Designing a nanobody against a DUF3718 domain protein

The target was a DUF3718 domain-containing protein from Alteromonadaceae. Its site combined helical residues, including Ile25, Asn26, Leu29, Tyr55, Asp61, Tyr62 and Gly65, with the loop residues Arg56, Leu57, Arg58 and Ile66. The binder was a nanobody of 119 residues, numbered sequentially along its chain rather than by an antibody convention.

Target sequence: MKKSTLVFIGAVSAFTFAPASFADINDDLANICTIVKNDDKSELRKKLRDVQNNYRLRLGDYYTGISCGGNSLIRYAMENGSTETGTYMIKRMGVSELTAAEKDGMPLQDWAQNNGYIESEIGKELLARIN

Starting nanobody: EVQLVESGGGLVQPGGSLRLSCAASGFTYNDYVASWVRQAPGKGLEWVSYISGDGSRTNYADSVKGRFTISRDNSKNTLYLQMNSLRAEDTASYYCARLYFDGTFKFVWGQGTLVTVSS

All structures and effects on binding described here came from computer prediction, not laboratory measurement. Each mutant was made from the best design so far, called the incumbent, and compared with it. Mutations were always in the binder.

1. The first mutation was Leu99 to Asp, in CDR3. The leucine made only glancing contact with the target's Leu57, Asp61 and Tyr62. Our calculations indicated that the mutation disfavored complex formation, and the starting design remained the incumbent. The mutant could not be placed on the target with confidence, so its contacts were unknown. A carboxylate is costly to bury beside hydrophobic groups, and this one may also have been repelled by the target's Asp61.

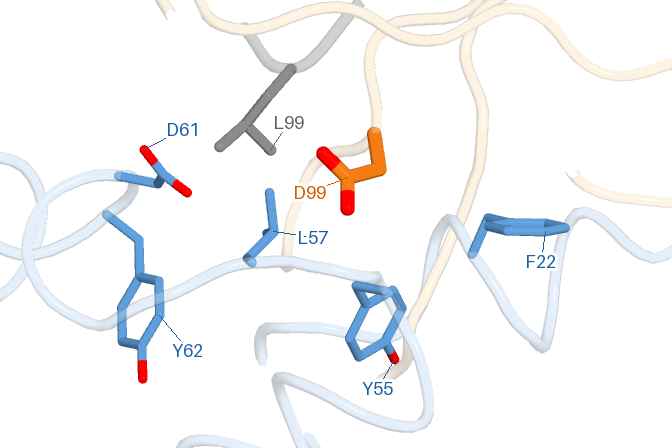
Leu99 to Asp, overlaid on the earlier design's pose near the target's Phe22, Tyr55, Leu57, Asp61 and Tyr62, with the old side chain gray, the new one orange and target residues blue. Only one of the repeated predictions is pictured each time, with dashes for its possible hydrogen bonds; the text goes by what most predictions agree on, which may be fewer bonds.

2. The same Leu99, at the edge of the target's Leu57, Asp61 and Tyr62, was changed to Pro. There was reason to expect weaker binding, and the incumbent stayed. Again no reliable binding arrangement emerged. Proline restricts the backbone and lacks an amide hydrogen, so it may have distorted the base of CDR3. Both replacements also removed the leucine's hydrophobic reach, which perhaps mattered more than its light contacts suggested.

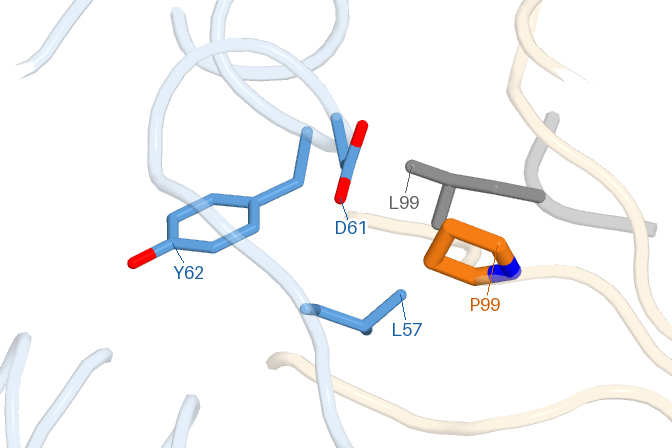
Leu99 to Pro, with the target's Leu57, Asp61 and Tyr62.

3. In CDR1, Val33 was changed to Ile. The valine rested against the target's Leu57 and Asp61. Judged against the incumbent, the mutation conferred diminished predicted binding and was dropped. The mutant's position on the target was uncertain. Isoleucine keeps valine's chemistry and adds just one carbon, so a shortage of room was the simplest inference.

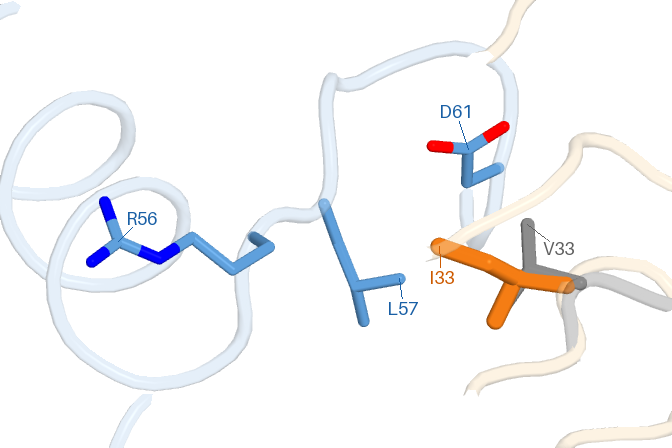
Val33 to Ile, overlaid on the earlier design's pose beside the target's Arg56, Leu57 and Asp61.

4. Arg57 in the binder's CDR2 was changed to Thr. The arginine formed a salt bridge with the target's Asp61, but also lay against the target's Arg58, bringing two positive charges together. The mutation was predicted to enhance affinity, and this mutant became the incumbent. Threonine still touched Arg58, while both the salt bridge and the like-charge pairing disappeared. The binder shifted, bringing its Tyr50 against the target's Arg58 and its Leu99 more firmly against the target's Leu57. Relief from repulsion, together with the new packing, probably outweighed the lost salt bridge.

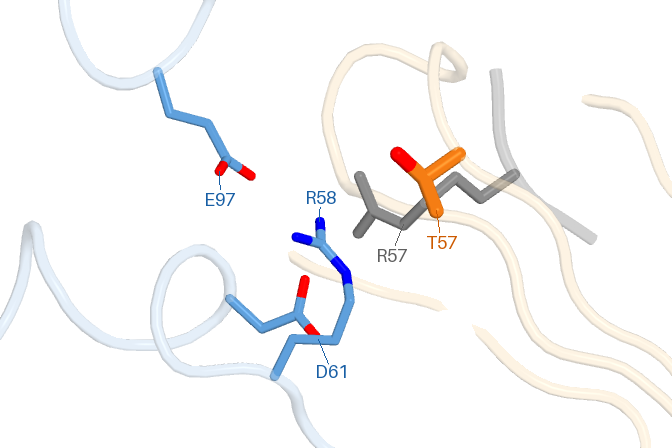
Arg57 to Thr, with the target's Arg58, Asp61 and Glu97.

5. Phe107 in CDR3 was changed to Ile. Its ring sat on a hydrophobic patch formed by the target's Phe22, Ile25, Tyr55 and Leu57. Predicted affinity held about level as a result, so the incumbent was retained. Isoleucine found no consistent partner on the target, and as the binder moved, its Thr57 left the target's Arg58. The contacts did not explain why so much packing could be lost at so little cost.

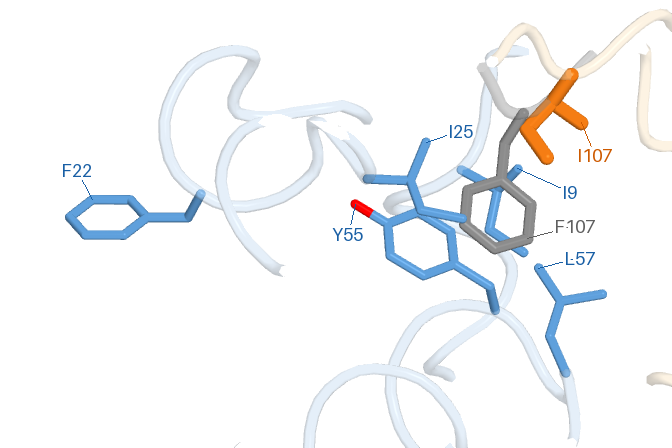
Phe107 to Ile, with the target's Ile9, Phe22, Ile25, Tyr55 and Leu57.

6. Val33, still seated against the target's Leu57 and Asp61, was changed to Lys. With this mutation, modelled binding weakened sharply, and it was discarded. No dependable model of the complex was obtained. Lysine might in principle have paired with Asp61, but it is much longer than valine, and the target's Arg56 and Arg58 were nearby. Crowding, perhaps worsened by charge repulsion, would fit both this result and the earlier one with isoleucine.

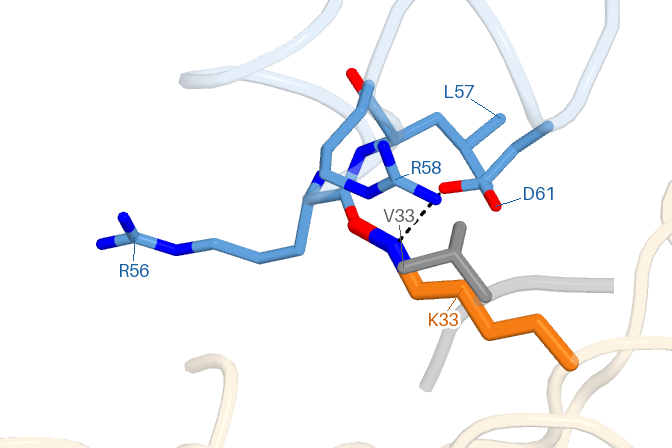
Val33 to Lys, with the target's Arg56, Leu57, Arg58 and Asp61.

7. Val33 to Ile was tried again, now in the design carrying Thr57, where the valine had the same target partners, Leu57 and Asp61. Our calculations indicated that the mutation strongly disfavored complex formation, leaving the incumbent in place. The mutant once more lacked a trustworthy placement. Seeing a penalty in both backgrounds strengthened the inference that this position could not accept extra bulk.

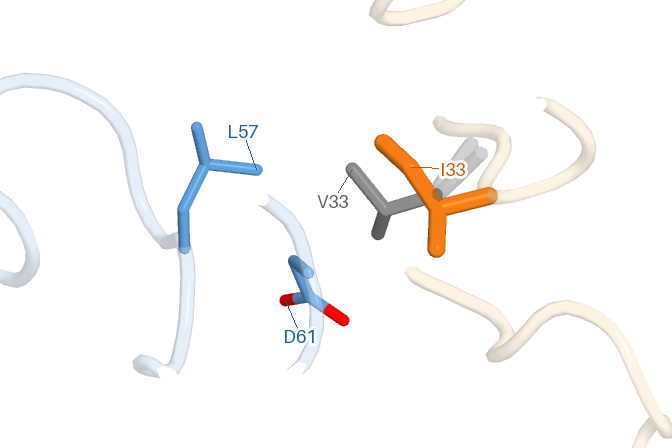
Val33 to Ile in the Thr57 background, with the target's Leu57 and Asp61.

8. Phe105 in CDR3 was changed to Pro. The phenylalanine nestled among the target's Ile25, Leu29, Tyr62 and Gly65, and its backbone formed a hydrogen bond with the target's Asn26. There was reason to expect much weaker binding, and the mutation was not kept. The prediction did not settle on a credible complex. Proline removed the aromatic ring and also constrained the backbone that met Asn26. Either change could have been damaging, and this mutant could not separate them.

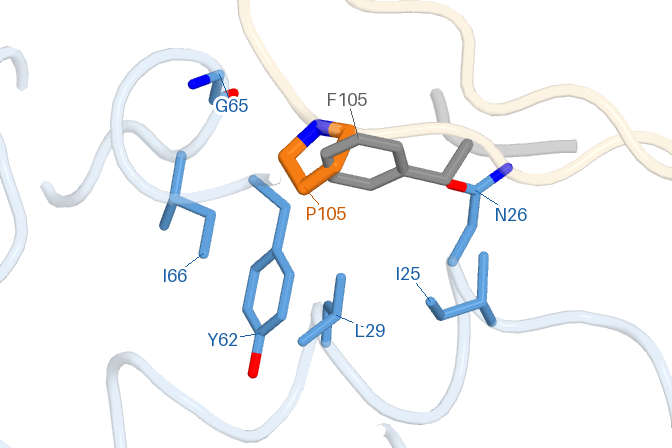
Phe105 to Pro, with the target's Ile25, Asn26, Leu29, Tyr62, Gly65 and Ile66.

9. Val33, in contact with the target's Leu57 and Asp61, was changed to Ala. Judged against the incumbent, the mutation conferred improved predicted binding, and it was carried forward with Thr57. Alanine touched only Asp61, and the binder resettled. Its Tyr50 gained contact with the target's Arg56, its Leu99 with Tyr62, and its Phe105 with Ile66. In exchange, the binder's Asp54 lost a hydrogen bond to the target's Ser96, its Thr57 left Arg58, and its Phe107 left Ile25. The smaller side chain probably let neighboring residues seat better, consistent with the predicted penalties for isoleucine and lysine.

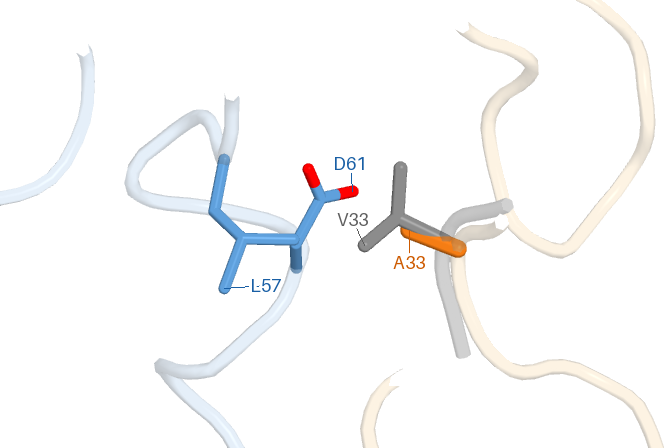
Val33 to Ala, with the target's Leu57 and Asp61.

10. Phe105 was changed to Trp. Its ring now contacted the target's Ile25, Leu29, Tyr62, Gly65 and Ile66, with the backbone still bonded to Asn26. Compared with the incumbent, the mutant was predicted to have reduced affinity and was set aside. Tryptophan kept the hydrogen bond and the contacts with Ile25, Tyr62 and Gly65, but lost Leu29 and Ile66. In the shifted complex, the binder's Leu99 gained the target's Asp61, while its Tyr50 lost packing against Arg58. The larger ring seemed unable to fit the hollow as fully as phenylalanine did.

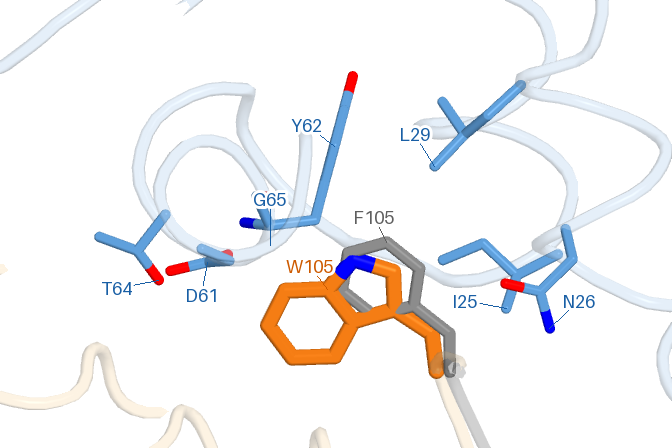
Phe105 to Trp, with the target's Ile25, Asn26, Leu29, Asp61, Tyr62, Thr64 and Gly65.

11. Phe107 was changed to Ser. By this stage, the ring's only steady partner was the target's Tyr55. As a result of the mutation, computed affinity decreased, and the incumbent stood. Serine made no lasting contact with the target. The binder also moved, loosening its Tyr50 from the target's Arg58 and its Phe105 from Ile66. A small polar group was probably a poor match for Tyr55 and may have left the neighboring contacts less well supported.

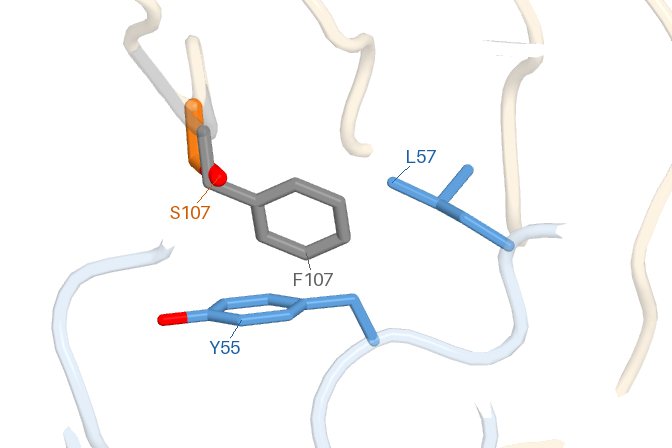
Phe107 to Ser, with the target's Tyr55 and Leu57.

12. Phe107 to Ile was revisited, now with Ala33 present and the ring resting only on the target's Tyr55. With this mutation, predicted binding improved, and Ile107 joined Ala33 and Thr57 in the incumbent. Isoleucine kept the Tyr55 contact, and a shift brought the binder's Leu99 against the target's Asp61. A compact hydrophobic group apparently suited this arrangement better than a ring or a serine. The same mutation had been neutral before Ala33 was introduced, so its value evidently depended on how the rest of the binder sat.

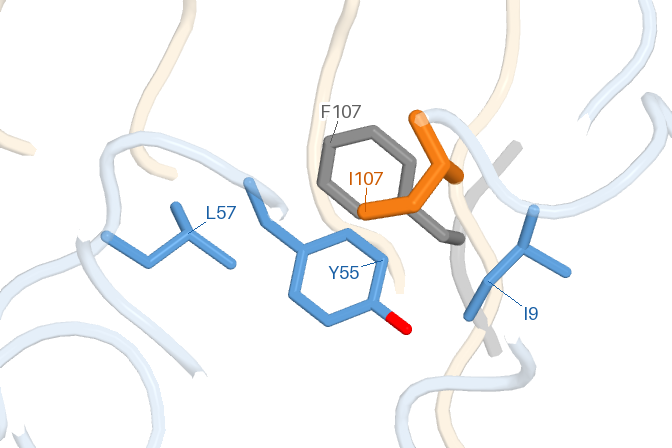
Phe107 to Ile in the Ala33 background, with the target's Ile9, Tyr55 and Leu57.

13. Phe105 to Trp was tried in the design carrying Ile107. Here the phenylalanine lay against the target's Leu29, Tyr62, Gly65 and Ile66, and its backbone bonded to Asn26. Our calculations indicated that the mutation disfavored complex formation, so phenylalanine stayed. Tryptophan picked up Ile25 and retained Tyr62, Gly65 and the hydrogen bond, but again gave up Leu29 and Ile66. The binder shifted, and its Leu99 came away from the target's Tyr62. The recurring loss of Leu29 and Ile66 suggested that shape mattered more here than hydrophobic size.

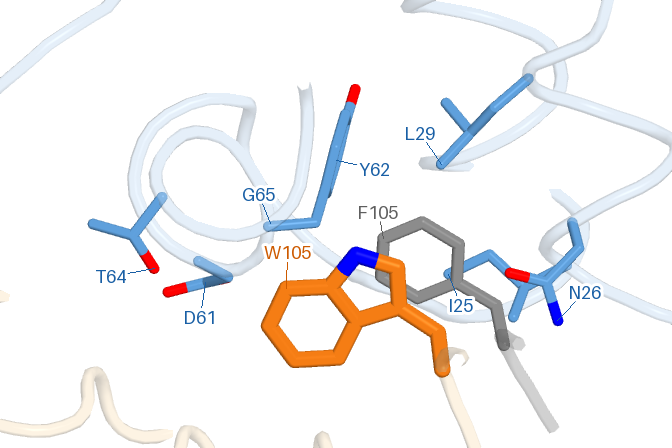
Phe105 to Trp in the Ile107 background, with the target's Ile25, Asn26, Leu29, Asp61, Tyr62, Thr64 and Gly65.

14. Tyr50 in CDR2 was changed to Asp. The tyrosine lay across the target's Arg56, Arg58 and Asp61 and hydrogen-bonded to the latter two. There was reason to expect far weaker binding, and the mutant was rejected. Aspartate formed a salt bridge with Arg56 but lost the ring's packing and the bonds to Arg58 and Asp61. As the binder moved, its Leu99 also left Asp61. The new ion pair probably could not repay those losses, especially with another negative charge, the target's Asp61, nearby.

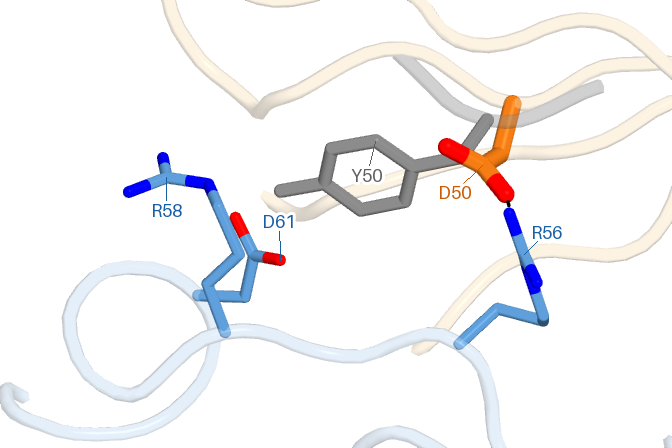
Tyr50 to Asp, with the target's Arg56, Arg58 and Asp61.

15. The same Tyr50, spanning the target's Arg56, Arg58 and Asp61, was changed to His. Judged against the incumbent, the mutation conferred no appreciable change in predicted binding, and tyrosine was retained. Histidine preserved the packing on Arg58 and Asp61 and the hydrogen bond to Asp61, though not the Arg56 contact or the bond to Arg58. With the accompanying shift, the binder's Ser56 gained a hydrogen bond to the target's Ser96, and its Leu99 lost Asp61. Set beside the aspartate result, this suggested that the key feature was a flat ring able to donate a hydrogen bond to Asp61.

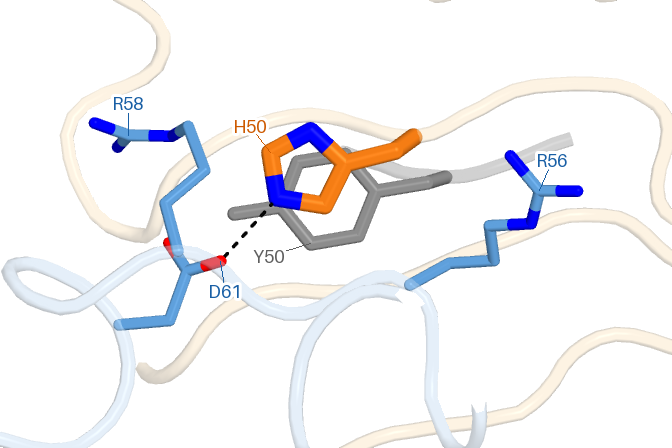
Tyr50 to His, with the target's Arg56, Arg58 and Asp61.

16. Tyr32 in CDR1 was changed to Gly. It had hydrogen-bonded to the target's Thr64 in the starting design, but no longer had a regular partner. Compared with the incumbent, the mutation was predicted to enhance affinity, and it was adopted. Glycine made no steady target contact either, although the binder's position changed. Direct contacts therefore did not explain the gain. Removing bulk or adding flexibility beside Ala33 may have helped the loop settle, but this remained conjecture.

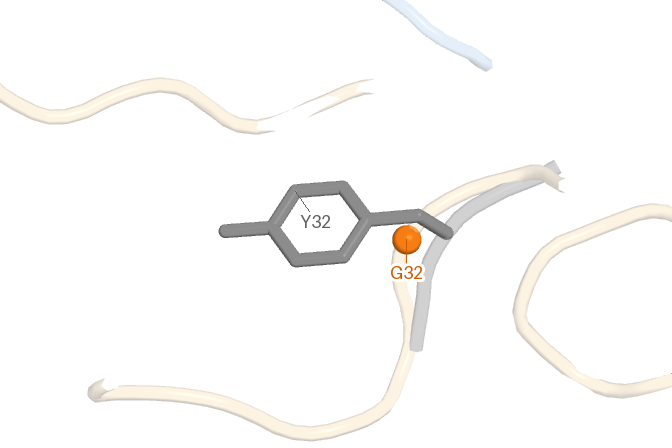
Tyr32 to Gly, with no target residue close enough to be drawn.

17. Phe101 in CDR3 was changed to Gln. The ring lay on the target's Gly65. As a result of the mutation, computed affinity fell steeply, and the incumbent was kept. Glutamine still touched Gly65 and added a hydrogen bond to its backbone, but the binder shifted and its Thr57 lost the target's Arg58. Glycine leaves a bare patch on a helix that a flat ring can cover well. A flexible polar side chain probably covered it less effectively, and its hydrogen bond had to compete with water.

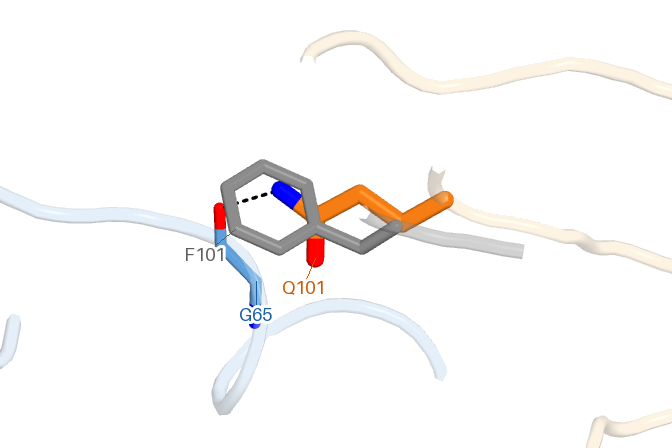
Phe101 to Gln, with the target's Gly65.

The best design overall was mutant 16, which combined Tyr32 to Gly, Val33 to Ala, Arg57 to Thr and Phe107 to Ile. It was predicted to bind far better than the starting nanobody, and its interface was modelled with confidence.

Final nanobody: EVQLVESGGGLVQPGGSLRLSCAASGFTYNDGAASWVRQAPGKGLEWVSYISGDGSTTNYADSVKGRFTISRDNSKNTLYLQMNSLRAEDTASYYCARLYFDGTFKIVWGQGTLVTVSS

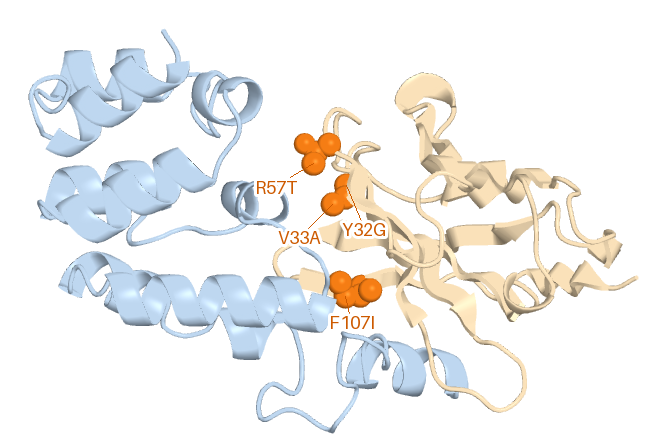
The whole final complex, with the target pale blue, the binder pale orange and the side chains that differ from the start as orange spheres.

Taken together, the predictions favored a hydrophobic CDR3 of the right shape. The binder's Phe105 fitted among the target's Ile25, Leu29, Tyr62, Gly65 and Ile66, with its backbone bonded to Asn26. Its Phe101 covered Gly65, its Leu99 met Leu57, Asp61 and Tyr62, and its Ile107 rested on Tyr55, an advantage seen only once Ala33 was present.

Around the target's Arg58 and Asp61, they favored a hydrogen-bonding ring, tyrosine or histidine, at binder position 50, a small alanine at 33 and an uncharged threonine at 57. Glycine was preferred to tyrosine at 32 for unclear reasons. The binder's Trp47 against the target's Arg56 and its Asp54 bonded to Ser96 completed the interface, but neither was tested.

The predictions argued against extra bulk at binder positions 33 and 105, proline at 99 or 105, a positive charge facing the target's Arg58, and the polar replacements tried at 99, 101 and 107. At positions 50 and 101, a new salt bridge or hydrogen bond did not make up for the loss of a well-placed ring.